# Mutating a minibinder against a flavodoxin-like protein

The target is a flavodoxin-like domain-containing protein from Candidatus Gottesmanbacteria, possibly just one domain of it.

Target sequence: MNNMLQKNYLVVYYSHTGNTERIANLISKYLDCDIEKIEDMKKRSGPMGYVLAGRDGLLKKLTNIGNIKNDPSSYKTIIIGTPVWVSVTPAVRTYLSLYGNKIKNAAFFCTMEGSGGKKAFQDMEVVYGKKPISTLEIKLNEIDKDQFEEKIKEFIRRIKTLKNLYYSK

Starting binder, 68 residues: SQEERDRRIGREQALEIAEEYDTEQLEELAEVALYFIENSKMLEKRVGGEVFIERFEIEMARRGLRGE

The binder's three helices gather around a target helix. Helix 1 covers the target's P47, M48 and L52, helix 2 follows V51 through L59, and helix 3 meets P47, M48 and Y50. The loop between helices 2 and 3 reaches the target's E113.

All structures and binding changes here are computed, not measured in the lab. Each candidate is made from, and compared with, the parent sequence, meaning the leading design at that point. Mutated positions always belong to the binder.

## G to A at position 48

Weaker or stronger: the binder with G to A at position 48?

Result: Predicted stronger. This helix 3 glycine grazes the target's P47, M48 and V51, and alanine also brushes Y50. Elsewhere, the binder's D6 and V51 gain contacts while its Y21 and E44 each lose one. The added methyl group may steady the helix and fill a small gap. This candidate becomes the parent sequence.

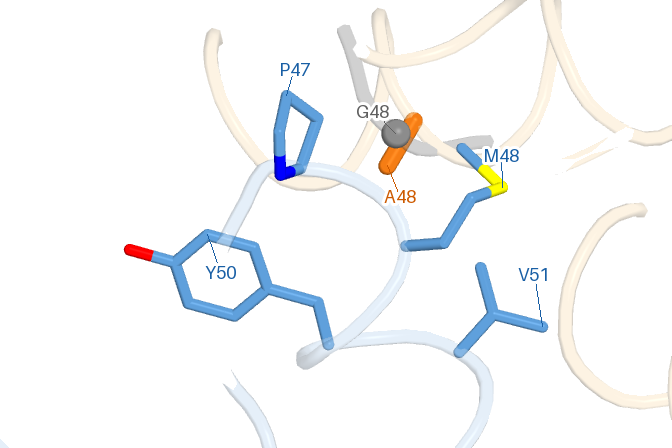
G to A at position 48 beside target P47, M48, Y50 and V51, with the old side chain gray, the new one orange and target residues blue. Each close-up shows one of several predicted models, with close polar atoms joined by dashes; the text goes by what most predictions agree on, which may be fewer bonds.

## Q to M at position 13

Is Q to M at position 13 deleterious to binding?

Result: Yes, it is predicted to be severely deleterious. In helix 1, glutamine hydrogen-bonds to the backbone of the target's S45 and M48 and rests against G46 and M48. With methionine, the binder cannot be placed reliably. Methionine is similar in length but lacks the amide, suggesting that those bonds anchor the helix. The mutation is dropped.

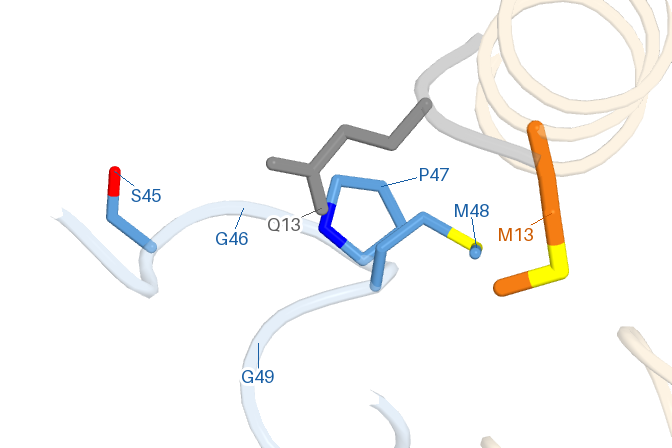
Q to M at position 13, with target residues S45 through G49.

## S to R at position 40, G to M at position 49

Is the candidate with S to R at position 40 and G to M at position 49 expected to keep, gain or lose binding?

Result: Likely to lose binding, by a wide margin. The loop serine hydrogen-bonds to the target's E113, and the helix 3 glycine just reaches the target's V51. The candidate has no dependable binding mode. Both mutations add bulk where room may be scarce, but this pair cannot separate their effects. Neither is kept.

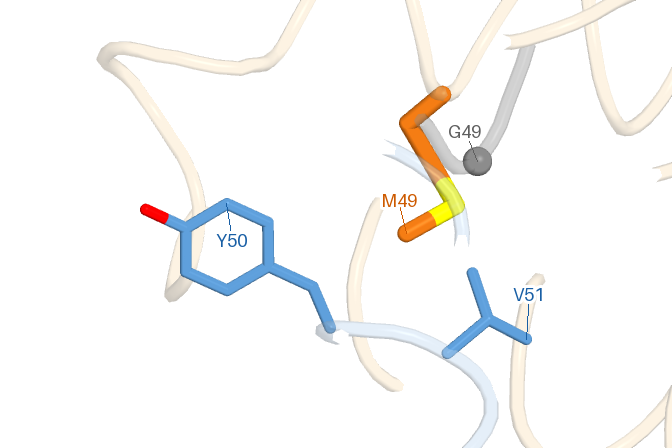
G to M at position 49, laid onto the parent's pose, with target Y50 and V51.

## M to F at position 42

Does M to F at position 42 enhance binding?

Result: No, it reduces predicted binding. The loop methionine lies against the target's Y50 and E113. Phenylalanine gives up both packing contacts and instead makes a backbone hydrogen bond to E113. A rigid ring probably cannot follow this surface as a flexible chain does. Methionine stays.

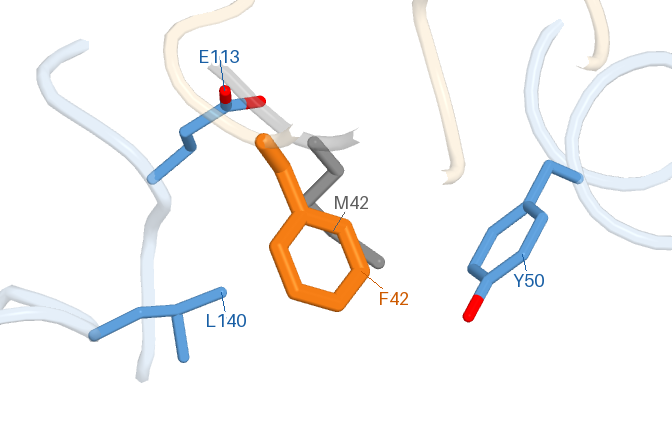
M to F at position 42, with target Y50, E113 and L140.

## S to R at position 40

Compared with the parent sequence, does S to R at position 40 alone improve binding?

Result: No, predicted binding declines sharply. Replacing the serine that bonds to the target's E113 is enough to leave the binder's placement uncertain. Arginine might seem a natural partner for glutamate, but a short hydroxyl side chain apparently suits this loop's geometry better. Serine stays.

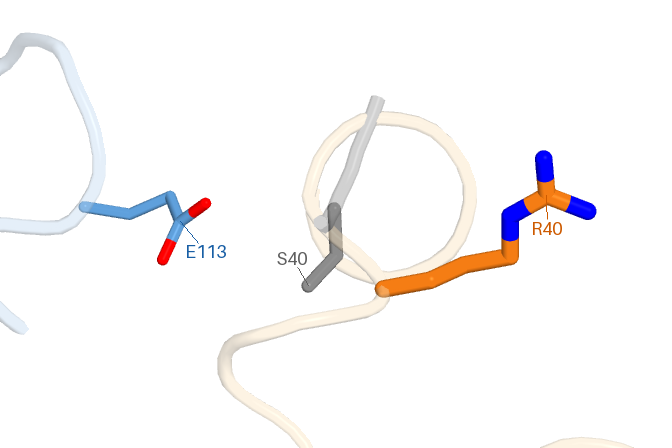
S to R at position 40, with target E113.

## Q to E at position 25, V to I at position 32

Does combining Q to E at position 25 with V to I at position 32 reduce affinity?

Result: No, it raises predicted affinity. Both sit in helix 2. Glutamate keeps glutamine's contact with the target's R55 and adds a salt bridge to it. Isoleucine keeps valine's contacts with the target's V51, G54 and R55, and its extra carbon reaches L58. Either or both could explain the gain, and both enter the parent sequence.

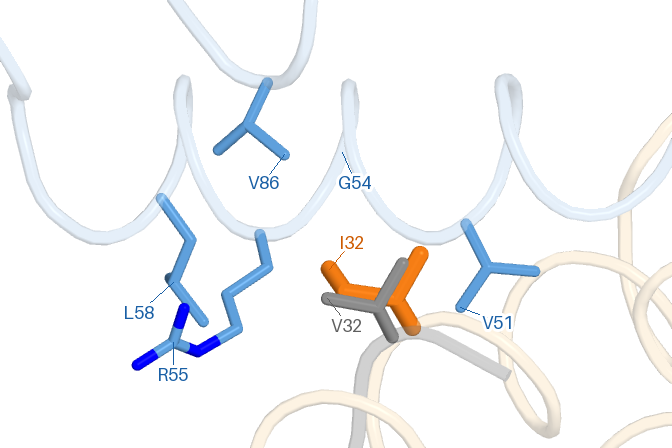
V to I at position 32, with target V51, G54, R55, L58 and V86.

## D to I at position 6, E to K at position 54, G to P at position 67

Weaker or stronger: the binder with D to I at position 6, E to K at position 54 and G to P at position 67?

Result: Neither, in the prediction. Isoleucine in helix 1 meets the target's P47, as aspartate does, and the binder's A48 settles against that proline too. Positions 54, in helix 3, and 67, in the tail, make no lasting contact before or after. The parent sequence is unchanged.

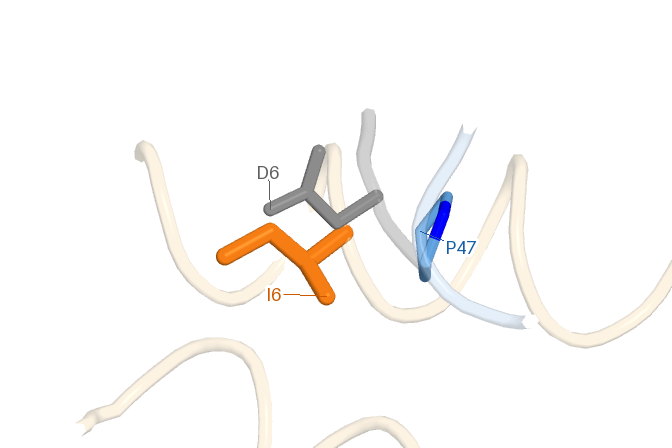
D to I at position 6, with target P47.

## D to I at position 6, Y to M at position 35, E to Q at position 68

Is combining D to I at position 6, Y to M at position 35 and E to Q at position 68 deleterious to binding?

Result: No, it is predicted to be advantageous. Isoleucine again takes over aspartate's contact with the target's P47, which the binder's A48 also engages. In helix 2, methionine skims the target's V86, where tyrosine has no regular partner. The terminal residue stays clear of the target. A nonpolar side chain should suit proline, but the same isoleucine gave no net gain in the previous candidate, so credit cannot be assigned. All three are carried forward.

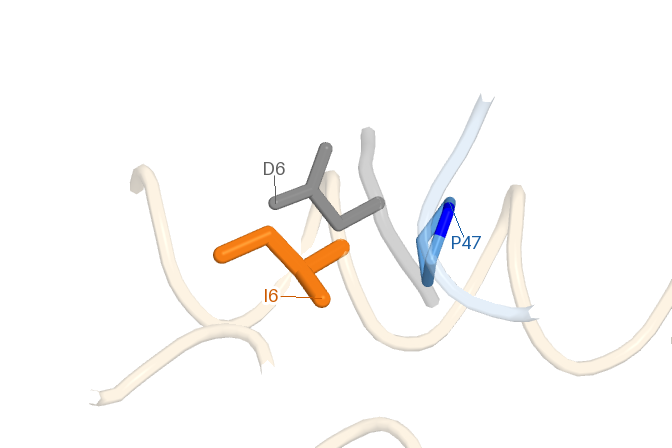
D to I at position 6 in this candidate, with target P47.

## T to S at position 23

Is the candidate with T to S at position 23 expected to keep, gain or lose binding?

Result: Likely to keep it. Neither residue engages the target from this spot in helix 2, so losing a methyl group presumably matters little. The mutation is not adopted.

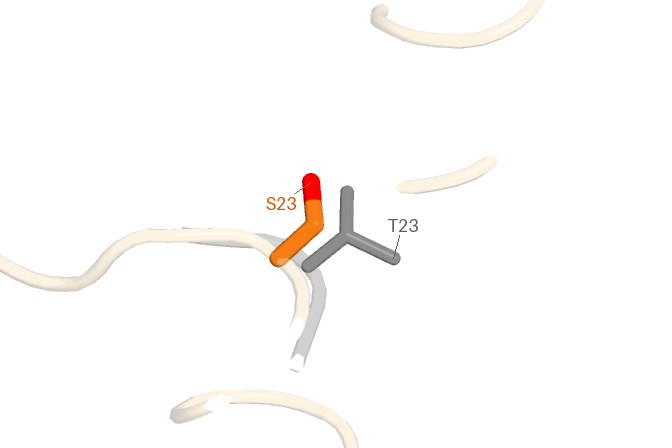
T to S at position 23, with no target residue near enough to draw.

## A to M at position 48

Does A to M at position 48 enhance binding?

Result: No, it greatly reduces predicted binding. Alanine touches the target's P47, and methionine reaches both P47 and M48. However, the binder's I6 loses the target's P47, and its M42 loses Y50 while gaining a backbone hydrogen bond to E113. The site seems to have room for a methyl group, with a longer chain displacing neighboring contacts. Alanine stays.

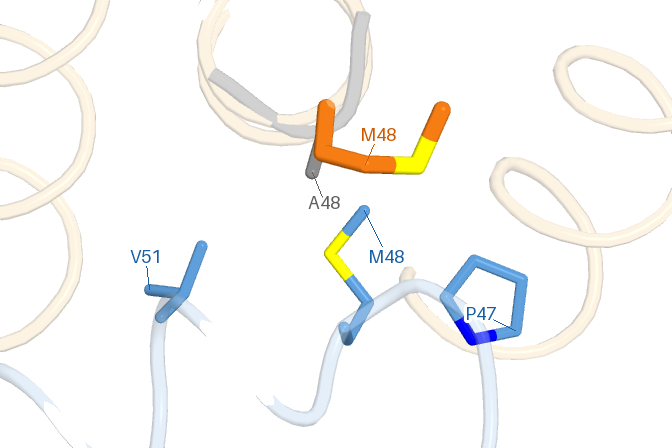
A to M at position 48, with target P47, M48 and V51.

## I to L at position 32

Compared with the parent sequence, does I to L at position 32 improve binding?

Result: No, predicted binding declines steeply. Leucine retains the target's G54 and R55 but loses V51 and L58, and the binder's E28 slips off the target's L59. The two side chains are isomers, so shape is the likely cause: isoleucine, like the original valine, branches next to the backbone. Isoleucine stays.

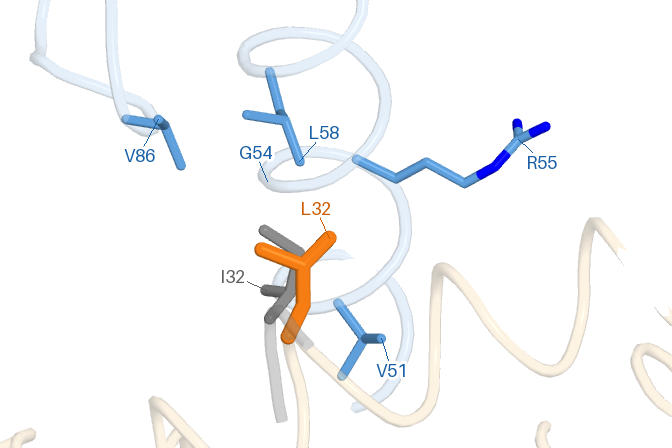
I to L at position 32, with target V51, G54, R55, L58 and V86.

## E to A at position 19, I to L at position 53, E to K at position 54

Do E to A at position 19, I to L at position 53 and E to K at position 54 together reduce affinity?

Result: No, they leave predicted affinity about as it is. Position 19, in helix 1, and the two helix 3 positions remain off the interface. The binder's Y21 regains the target's L52 without evident benefit. None is kept.

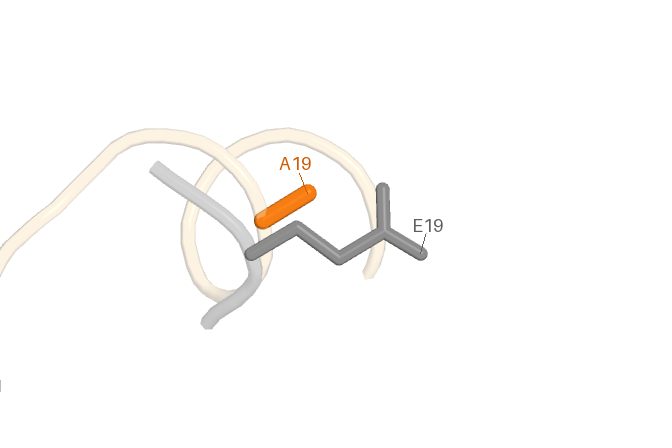
E to A at position 19, with no target residue within drawing range.

## E to Q at position 50, A to V at position 61

Weaker or stronger: the binder with E to Q at position 50 and A to V at position 61?

Result: Neither, as modelled. These helix 3 positions have no persistent target partner in either form, which may be why the lost charge and added bulk are tolerated. The parent sequence stands.

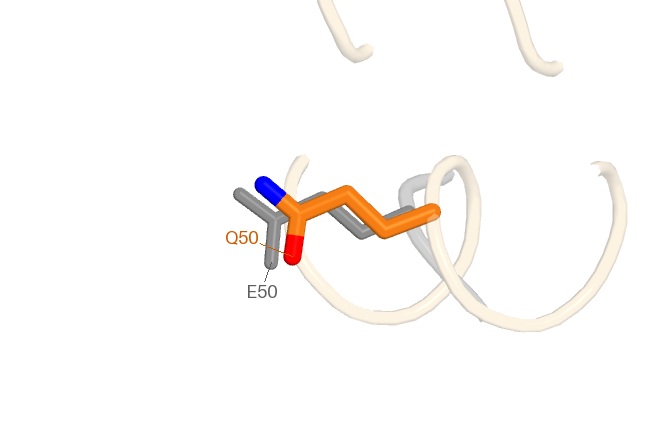
E to Q at position 50, with no target residue close enough to show.

## A to V at position 33, F to L at position 52

Is A to V at position 33 with F to L at position 52 deleterious to binding?

Result: Yes, it is predicted to be highly deleterious. The helix 2 alanine lightly contacts the target's V51, and the helix 3 phenylalanine presses against the target's M48. The candidate yields no trustworthy complex. Valine may crowd its site, or leucine may leave a gap where the ring met methionine. Both are dropped.

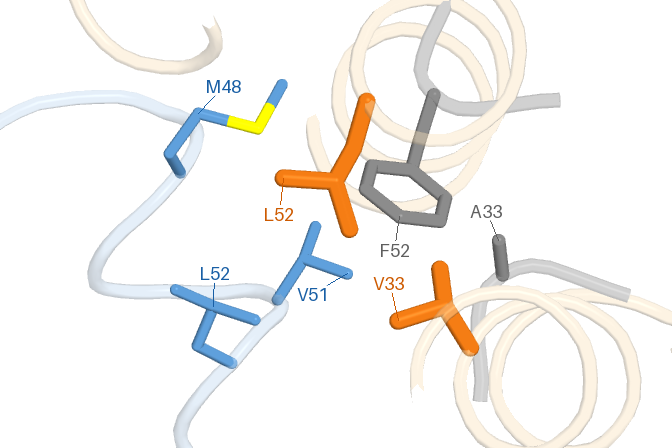
F to L at position 52 and A to V at position 33, with target M48, V51 and L52.

## E to W at position 28, A to W at position 48

Is the candidate with E to W at position 28 and A to W at position 48 expected to keep, gain or lose binding?

Result: Likely to lose binding, and heavily. The helix 2 glutamate forms a salt bridge with the target's R55 and lies against R55 and L59, while the alanine sits by P47. With two tryptophans, the binder finds no convincing position. Crowding at 48 would fit the methionine result, though the lost charge could also matter. Neither is kept.

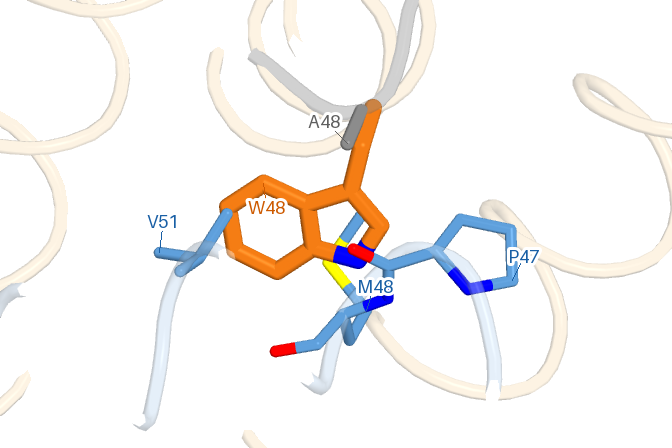
A to W at position 48, laid onto the parent's pose, with target P47, M48 and V51.

## E to L at position 28, K to V at position 45, A to W at position 48

Do E to L at position 28, K to V at position 45 and A to W at position 48 together enhance binding?

Result: No, they sharply reduce predicted binding, and the placement is again unreliable. Nonpolar residues cannot replace the salt bridges from the binder's E28 to the target's R55, or from its helix 3 K45 to E113. That lysine also leans on the target's Y50. With tryptophan again replacing the alanine beside P47, no single cause can be identified. All three are dropped.

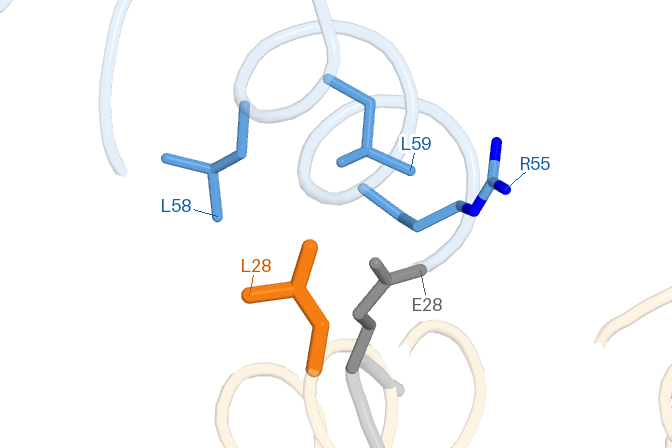
E to L at position 28, with target R55, L58 and L59.

## Q to E at position 13, S to R at position 40, K to R at position 41

Compared with the parent sequence, do Q to E at position 13, S to R at position 40 and K to R at position 41 improve binding?

Result: No, predicted binding falls a long way. Glutamate still meets the target's G46 and M48 and bonds to the M48 backbone, but loses the bond to S45. Both loop positions let go of the target's E113, although the binder's N39 bonds to it instead. The new R41 contacts the target's L140, hydrogen-bonds to its backbone and forms a salt bridge with D144. These additions do not compensate, and arginine at 40, harmful alone, could explain the decline. None is kept.

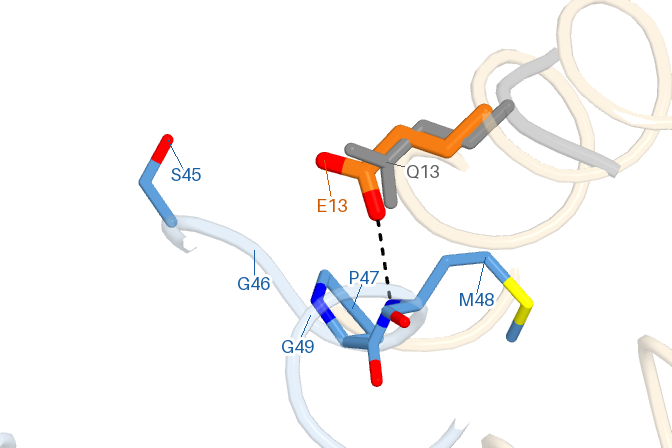
Q to E at position 13, with target residues S45 through G49.

## R to I at position 55

Does R to I at position 55 reduce affinity?

Result: No, it leaves predicted affinity about the same. Neither side chain at this helix 3 position holds a contact with the target, so its charge seems dispensable for binding. The parent sequence keeps arginine.

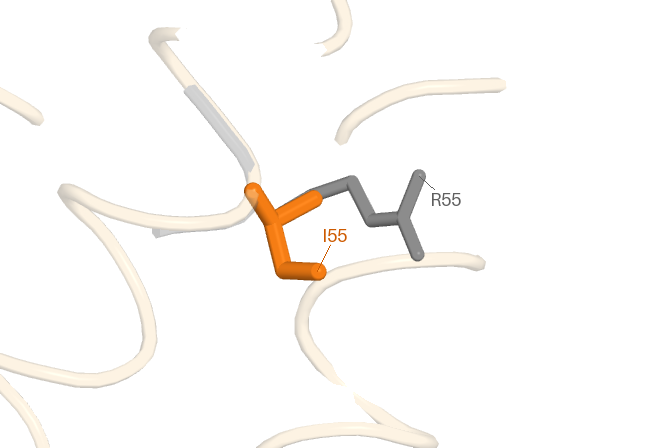
R to I at position 55, with no target residue nearby to draw.

## I to M at position 32, E to R at position 44

Weaker or stronger: the binder with I to M at position 32 and E to R at position 44?

Result: Predicted much weaker. Methionine keeps the target's V51, G54 and L58 but loses R55. In helix 3, glutamate rests on the target's P47 and Y50, whereas arginine only grazes Y50. The binder's E25 also parts from the target's R55, salt bridge included, and its M42 leaves Y50, though its Y21 gains L52. Either mutation could be loosening the fit, and both are dropped.

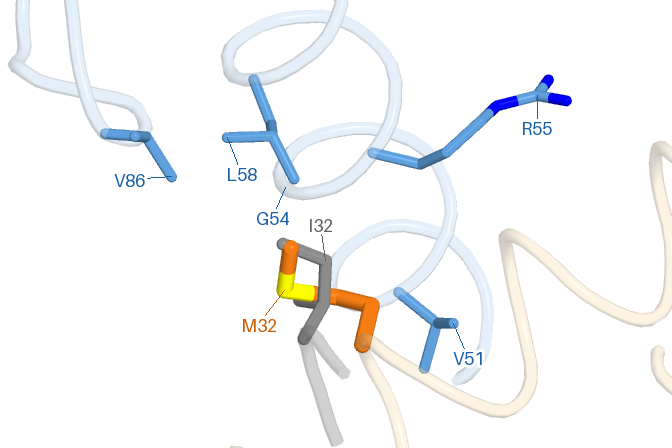
I to M at position 32, with target V51, G54, R55, L58 and V86.

## The final design

The best design carries D to I at position 6, Q to E at position 25, V to I at position 32, Y to M at position 35, G to A at position 48 and E to Q at position 68. It is predicted to bind far better than the start, with a confidently modelled interface.

Final sequence: SQEERIRRIGREQALEIAEEYDTEELEELAEIALMFIENSKMLEKRVAGEVFIERFEIEMARRGLRGQ

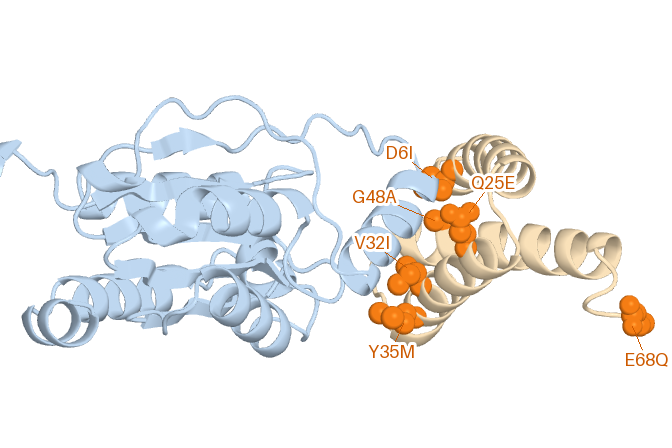
The final complex, with the target pale blue, the binder pale orange and side chains that differ from the start as orange spheres.

## What does this target want from a binder?

The predictions favor a close, largely nonpolar fit around the target's P47, M48, Y50, V51 and L52. The binder supplies it through I6, I9, A14 and I17 in helix 1, L29, I32 and F36 in helix 2, flexible M42 in the loop, and E44, A48, V51 and F52 in helix 3. Shape appears decisive: position 48 favors small alanine, and position 32 favors isoleucine's branching near the backbone.

Around that core, the favored design has precise polar partners. The binder's Q13 offers an amide to the target's S45 and M48 backbone, and its acidic E25 and E28 pair with the target's R55. Its small S40, the backbone of K41 and the positive charge of K45 hold the target's E113.

The predictions argue against methionine at 13, arginine at 40, phenylalanine at 42, leucine at 32 and bulk at 48. Removing the charges at 28 and 45, or changing 33 and 52, also looks risky, though only combinations were tested. Candidates altered solely away from the interface leave predicted binding about where it was.